Mutating a minibinder against a Kwoniella metallo-beta-lactamase domain-containing protein

A tryptophan on a beta strand is the landmark of this site, which it shares with methionine, isoleucine, valine and several polar residues. The target is a metallo-beta-lactamase domain-containing protein from Kwoniella, and the sequence used may be a single domain of it.

Target sequence: MSITVEFHEVVSLPHQQDIFQTTVEVDWFKPFANAFGAVHKRGHPGHHQSPFSYQYIVERPHGGGMMLIDPSLSPVRLGLDQVPDLKIWVVTRGD

Starting minibinder, 64 residues: NDKKLSEKSTSEKVATLRMIVTILERAERRGGTAEGKRALDILEGNDLADISLDRIRELYRVFQ

Predicted structure:
């Protein structure tokens, strides 16, 4: 019981060239911040930025809208558990 | 030029999302002001694709 999510990292600092993009299966009941944090390498031991502190924007397929979401919520809690092929933009802070 | 955010190229989306997040962070710091409350209401309560780029740029200028 999962959905397919394409995460796109947007680093807020100027001149950062690393746009991280990965596609993962997110469990229906897992908070999106936990799912992103598990695959996001930039938050490694030298950095204390919680994946819960970033801004998350869901983009529905086929021009179906773009919404800020609370990343502590899961696909089911946001009513996204039946939506195929979500794209989520995650705006992270540089250090 | 009211092209929707969802219709823009990846690079244009990235630039626009950076502006939106900057506005959010600065508006939260000014949350007790009318300008701060208005910006948060616009950005947090709506489909971002329906907000015109000119409006996003106007908000960005207010909070620079």
């Amino acid at each position: 019981m999962s959905i397919t999510v394409e995460f796109h990292e947007v680093v807020s600092l100027p001149h950062q060239q690393d746009i991280f993009q990965t596609t993962v299966e997110v469990d229906w009941f897992k908070p999106f911040a936990n799912a992103f944090g598990a695959v996001h390498k930039r938050g490694h031991p030298g950095h204390h930025q919680s994946p819960f502190s970033y801004q998350y924007i869901v983009e529905r397929p086929h021009g179906g809208g773009m919404m800020l979401i609370d990343p502590s919520l899961s696909p089911v809690r946001l009513g996204l558990d039946q939506v195929p092929d979500l794209k989520i933009w995650v705006v992270t802070r540089g250090d | 030029n009211d092209k929707k955010l969802s219709e823009k190229s990846t690079s244009e989306k990235v630039a626009t999302l950076r502006m939106i997040v900057t506005i959010l962070e600065r508006a939260e710091r000014r949350g007790g002001t009318a300008e701060g409350k208005r910006a948060l209401d616009i950005l947090e309560g709506n489909d971002l694709a329906d907000i015109s780029l000119d409006r996003i740029r106007e908000l960005y200028r207010v909070f620079q």

At the start, the binder's first helix lies against the target's strands, with T10, K13 and L17 meeting that tryptophan, W89. Binder loop residues L5, D47 and L48 gather around target M66. All structures and effects on binding here are computed predictions, and none is measured. Each design makes one mutation in the incumbent, the best design so far, and is compared with it.

Design 1. A15→S adds a hydroxyl to a helix 1 alanine that has no lasting contact with the target. The prediction is essentially unchanged, and the starting design remains the incumbent. The serine also stays clear of the target, which probably explains its small effect. A salt bridge appears elsewhere, between binder E25 and target R93, without evident benefit.

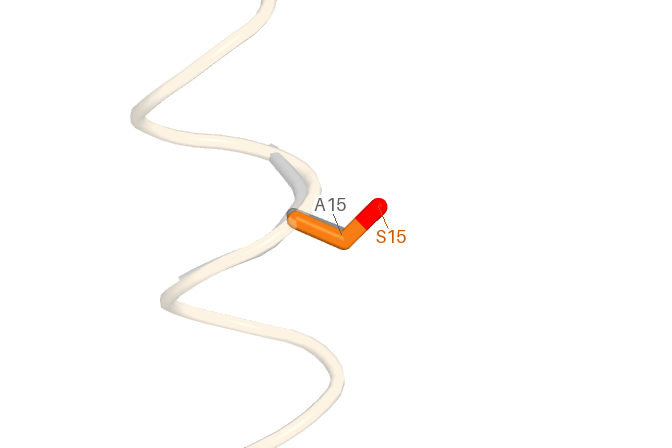
Binder A15→S, with the old side chain gray and the new one orange; target residues, blue in the close-ups, are too distant to be drawn here. Dashes in these pictures mark polar contacts in a single prediction; the description keeps to bonds found in a majority of the models.

Design 2. L48→E puts a charge in place of a loop leucine that rests against target I57 and M66 and shares a backbone hydrogen bond with M66. The predicted loss is large, and leucine stays. The variant cannot be placed reliably on the target, so its contacts are unknown. A likely cause is the cost of stripping water from a carboxylate to seat it among nonpolar side chains.

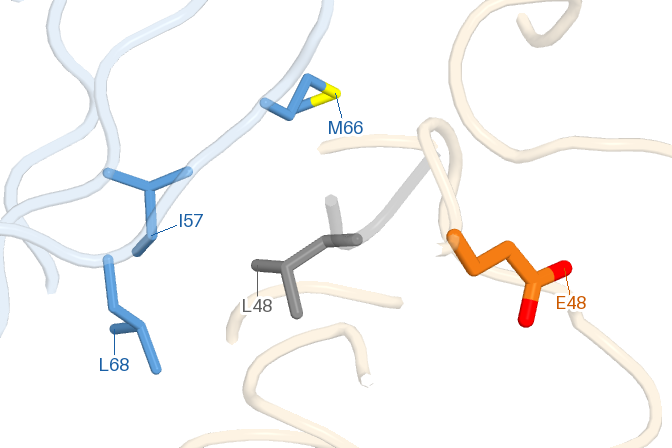
L48→E, overlaid on the earlier design's pose, with target I57, M66 and L68.

Design 3. E28→R reverses the charge of a helix 1 residue with no consistent target partner. It is predicted to stabilize the complex and is carried forward in a new incumbent. The arginine only grazes target Q55. Its long side chain can donate hydrogen bonds to a glutamine amide, which may help, though so light a contact does not establish the reason.

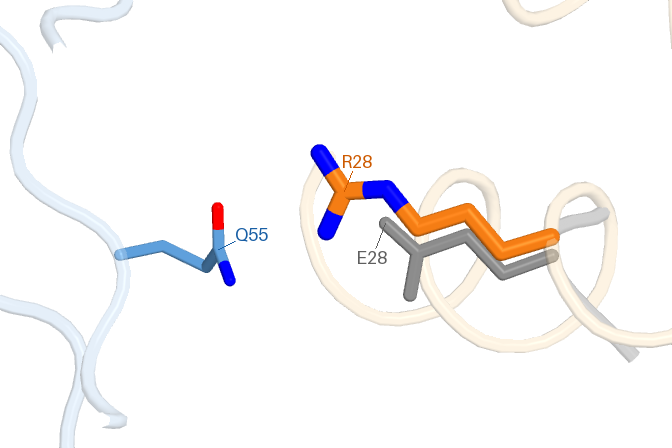
E28→R with target Q55.

Design 4. K13→W replaces a helix 1 lysine that forms a salt bridge with target E59, lies against W89 and sits near the like charge of K87. The mutation is predicted to destabilize the complex severely and is dropped. No dependable bound arrangement emerges. Tryptophan cannot pair with the charge of E59, and its rigid ring may not fit where the slender lysine does.

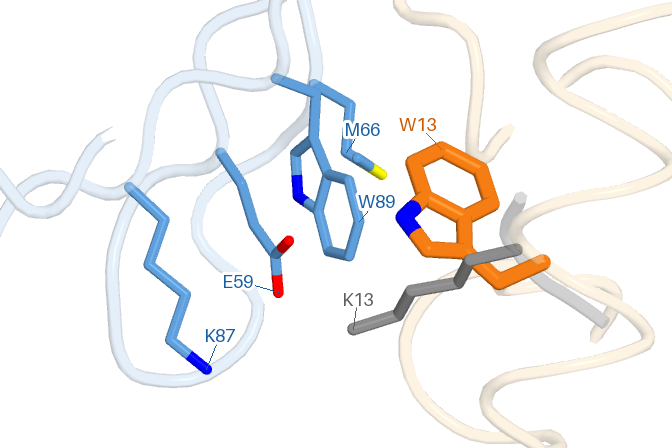
K13→W with target E59, M66, K87 and W89.

Design 5. E44→A trims a helix 2 glutamate that just brushes target L68. The result is a predicted loss, so E44 is retained. Alanine brushes L68 in much the same way, and the contacts do not explain the difference.

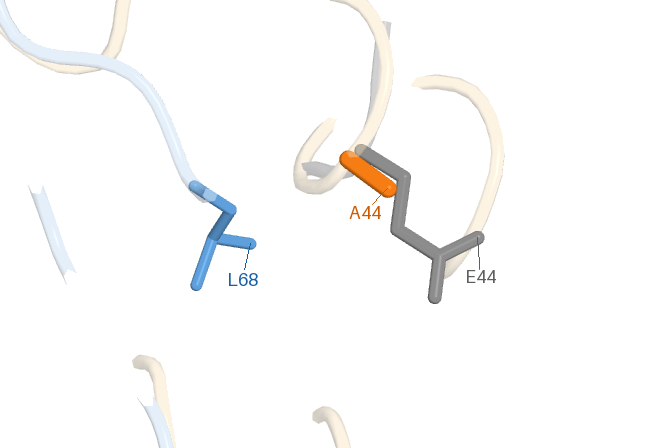
E44→A with target L68.

Design 6. K13→E reverses the charge on the binder lysine that pairs with target E59 and leans on W89, close to K87. A large loss is predicted, and the incumbent stands. The binder's position on the target becomes uncertain. The new carboxylate would probably repel E59, and any attraction to K87 appears insufficient to compensate.

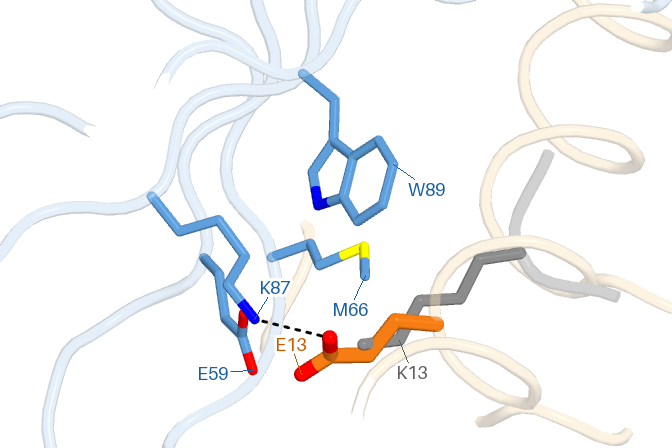
K13→E with target E59, M66, K87 and W89.

Design 7. D47→E lengthens a loop aspartate that sits against target G65 and hydrogen-bonds to the backbone of M66. This is predicted to destabilize the complex and is not kept. Glutamate preserves both interactions and adds packing against M66, while binder L48 now reaches target M67. The longer, more flexible chain may cost more to hold in place, but the contacts alone do not account for the loss.

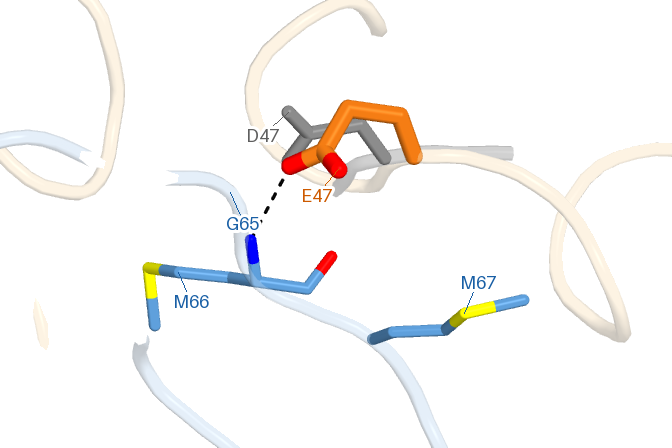
D47→E with target G65, M66 and M67.

Design 8. L5→M exchanges a branched loop residue touching target M66 for an unbranched one of similar size. The design shows a predicted loss and is set aside. Methionine still touches M66, so no missing contact explains it. Leucine's shape and lower flexibility may simply suit this spot better.

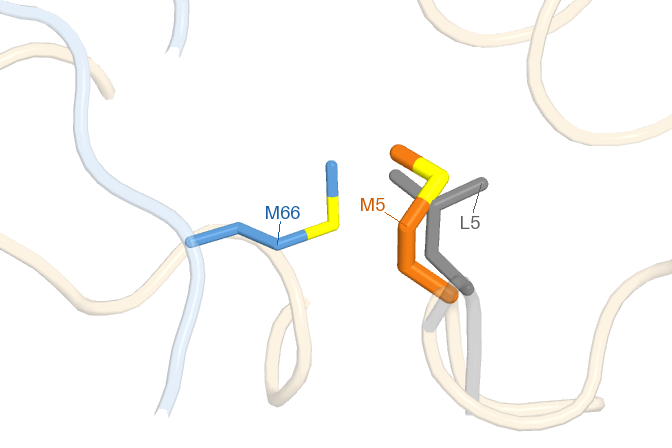
L5→M with target M66.

Design 9. A49→D places a carboxylate on a loop alanine that has only glancing contact with target M66. A gain is predicted, and this design, carrying both R28 and D49, becomes the incumbent. The aspartate skims target G65 and M66, too lightly to offer a clear explanation. Aspartate often favors turns, so it might steady the loop that presents binder D47 and L48.

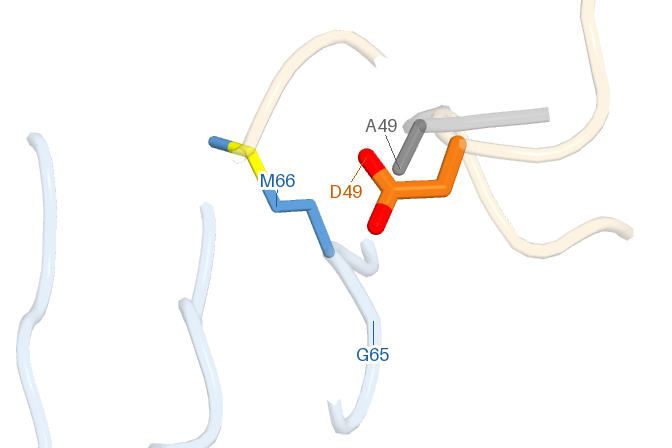
A49→D with target G65 and M66.

Design 10. L43→N puts a polar amide in place of a helix 2 leucine at the fringe of target L68. The mutation is predicted to destabilize the complex, and L43 stays. Asparagine makes no lasting target contact, binder L24 leaves L68, and binder R18 loses a hydrogen bond it has in the incumbent to the backbone of target Q16. New hydrogen bonds link binder T22 and Y60 to target D95, and binder E25 to G94. L43 may support the binder's own helix packing, so that removing it shifts the interface.

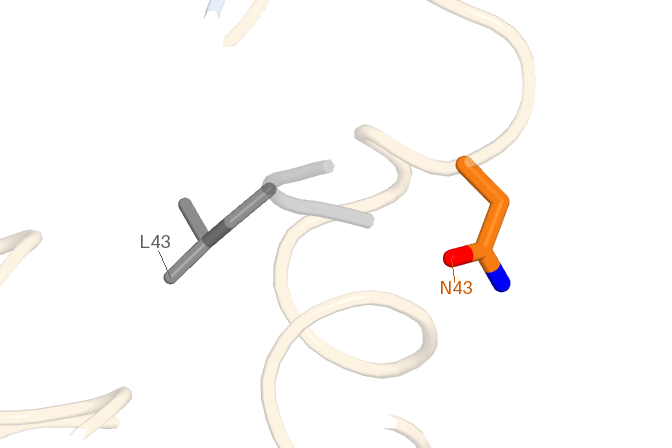
L43→N, with the old binder overlaid on the new pose and no target residue near enough to draw.

Design 11. R29→H alters a helix 1 arginine that does not consistently reach the target. The predicted effect is neutral, leaving the incumbent in place. Histidine finds no regular partner either, and binder R18 gives up its packing against target S12. Position 29 seems to contribute little to the interface.

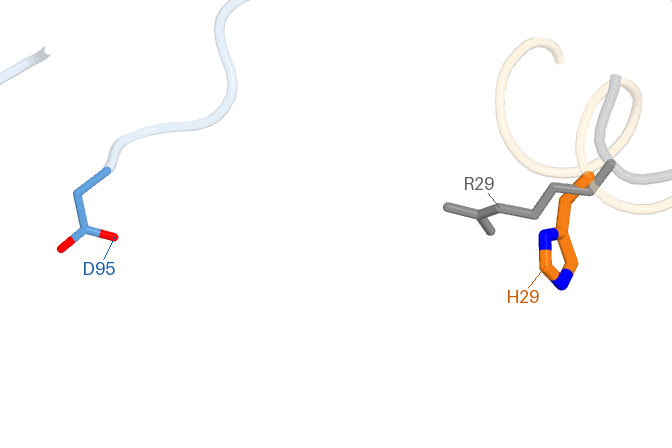
R29→H with target D95.

Design 12. L17→E introduces an acid where a helix 1 leucine nestles against target I57 and W89. The complex is predicted to be strongly destabilized, and the mutation is discarded. The variant has no trustworthy placement on the target. As at binder position 48, the probable problem is a charge facing the nonpolar surface around I57, together with the loss of leucine's packing.

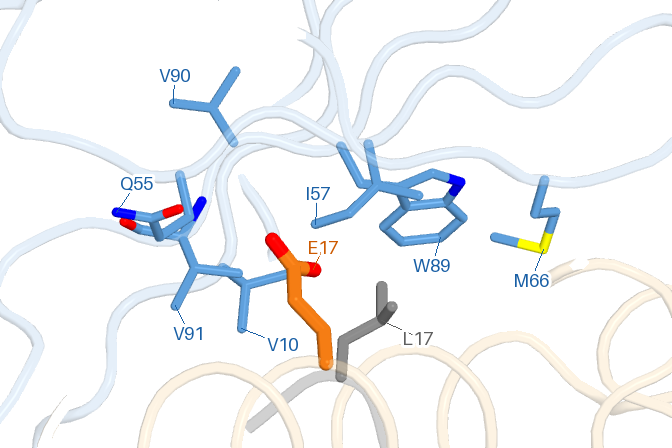
L17→E, overlaid on the earlier design's pose, with target residues including V10, I57, M66, W89 and V91.

Design 13. E25→N shortens and neutralizes a helix 1 glutamate that, in the incumbent, lies against target G94 and hydrogen-bonds to the backbone of D95. Predicted stability is about level, and the incumbent keeps E25. Asparagine gives up those contacts and only grazes target Q55. This suggests that the link from position 25 to the end of the target chain is worth little.

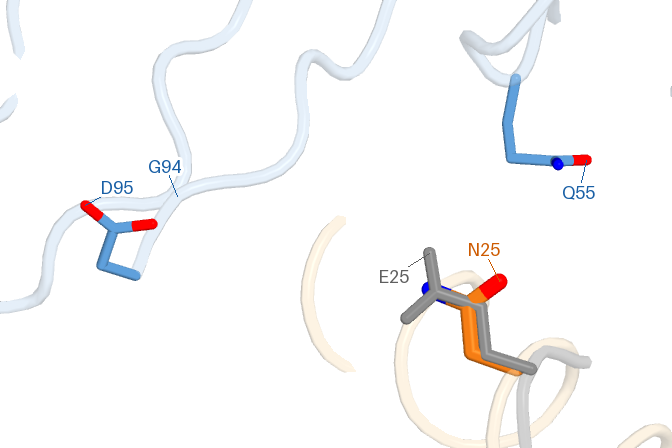
E25→N with target Q55, G94 and D95.

Design 14. K13→L substitutes a medium-sized nonpolar side chain for the lysine that bridges to target E59 and lies along W89. It brings a predicted loss, so lysine remains. Leucine keeps the W89 contact and adds one with target M66, but the salt bridge is gone, as is the hydrogen bond from binder R18 to target Q16. Taken with the tryptophan and glutamate variants, this suggests that a modest nonpolar group can preserve the packing but cannot replace the positive charge.

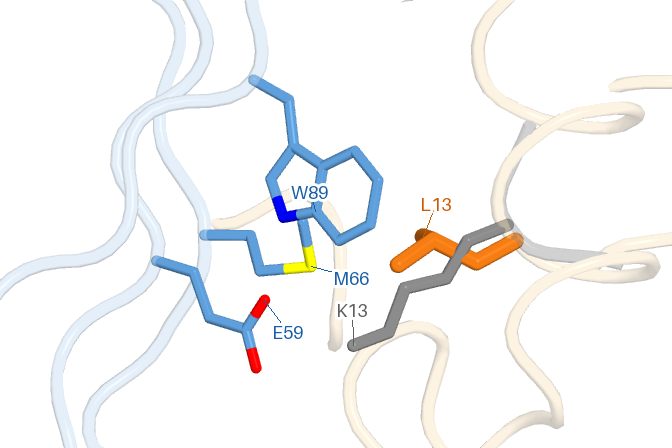
K13→L with target E59, M66 and W89.

Design 15. L5→F brings an aromatic ring to the loop position where leucine meets target M66. It is predicted to destabilize the complex and is not carried forward. Phenylalanine spreads across target E59, M66 and W89. Meanwhile, binder K13 loses its salt bridge to E59, and binder S6 and R18 stop packing against target M66 and V10, respectively. The ring seems to gain its contacts by displacing more useful ones.

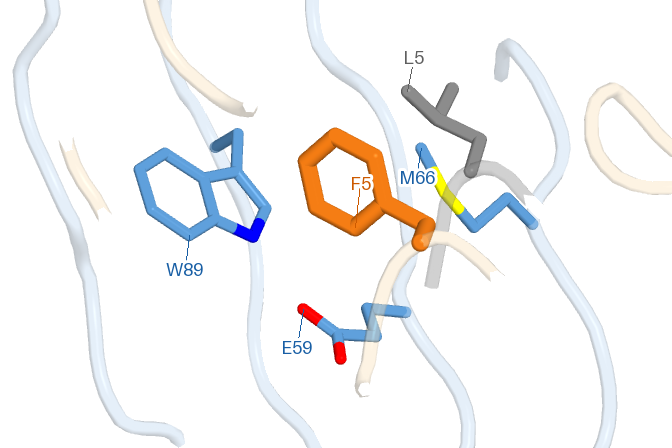
L5→F with target E59, M66 and W89.

Design 16. L48→V shortens the loop leucine that contacts target I57 and M66 and pairs with the M66 backbone. The predicted loss is large, and the incumbent holds. Valine retains the backbone hydrogen bond and the M66 packing but no longer reaches I57, while binder D49 settles against target G65. Since glutamate also fares badly here, the position appears to need both nonpolar character and leucine's reach.

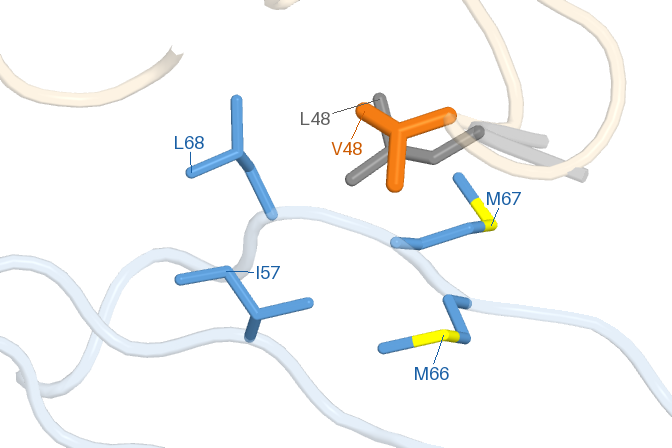
L48→V with target I57, M66, M67 and L68.

The best design overall is design 9, which combines E28→R and A49→D. It shows a large predicted gain over the start, and its interface is modelled with confidence. In that model, binder R28 forms a hydrogen bond with target Q55.

Final sequence: NDKKLSEKSTSEKVATLRMIVTILERARRRGGTAEGKRALDILEGNDLDDISLDRIRELYRVFQ

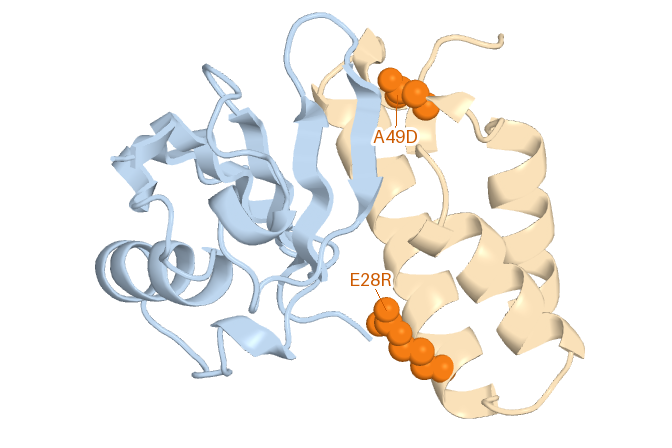
The whole final complex, with the target pale blue, the binder pale orange and the side chains from E28→R and A49→D as orange spheres.

The predictions favor a binder that covers target I57, M66 and W89 with well-fitted nonpolar side chains. Binder positions 17 and 48 do best with leucine, with L48 reaching I57 while its backbone pairs with M66. Position 13 favors lysine, which can both lie along target W89 and pair with E59. Nearby, binder L5 is preferred to methionine or phenylalanine, and D47 to the longer glutamate. Binder V14, R18, V21 and L24 extend the modelled interface, but their preferences are untested.

At the margins, the predictions favor binder R28 and D49 and the retention of L43 and E44, while the substitutions tried at 15, 25 and 29 make little difference. They argue against acids at 13, 17 or 48, a shorter side chain at 48, and aromatic bulk at 5 or 13. Added contacts alone do not ensure a predicted gain, particularly when they come at the expense of the salt bridge to target E59.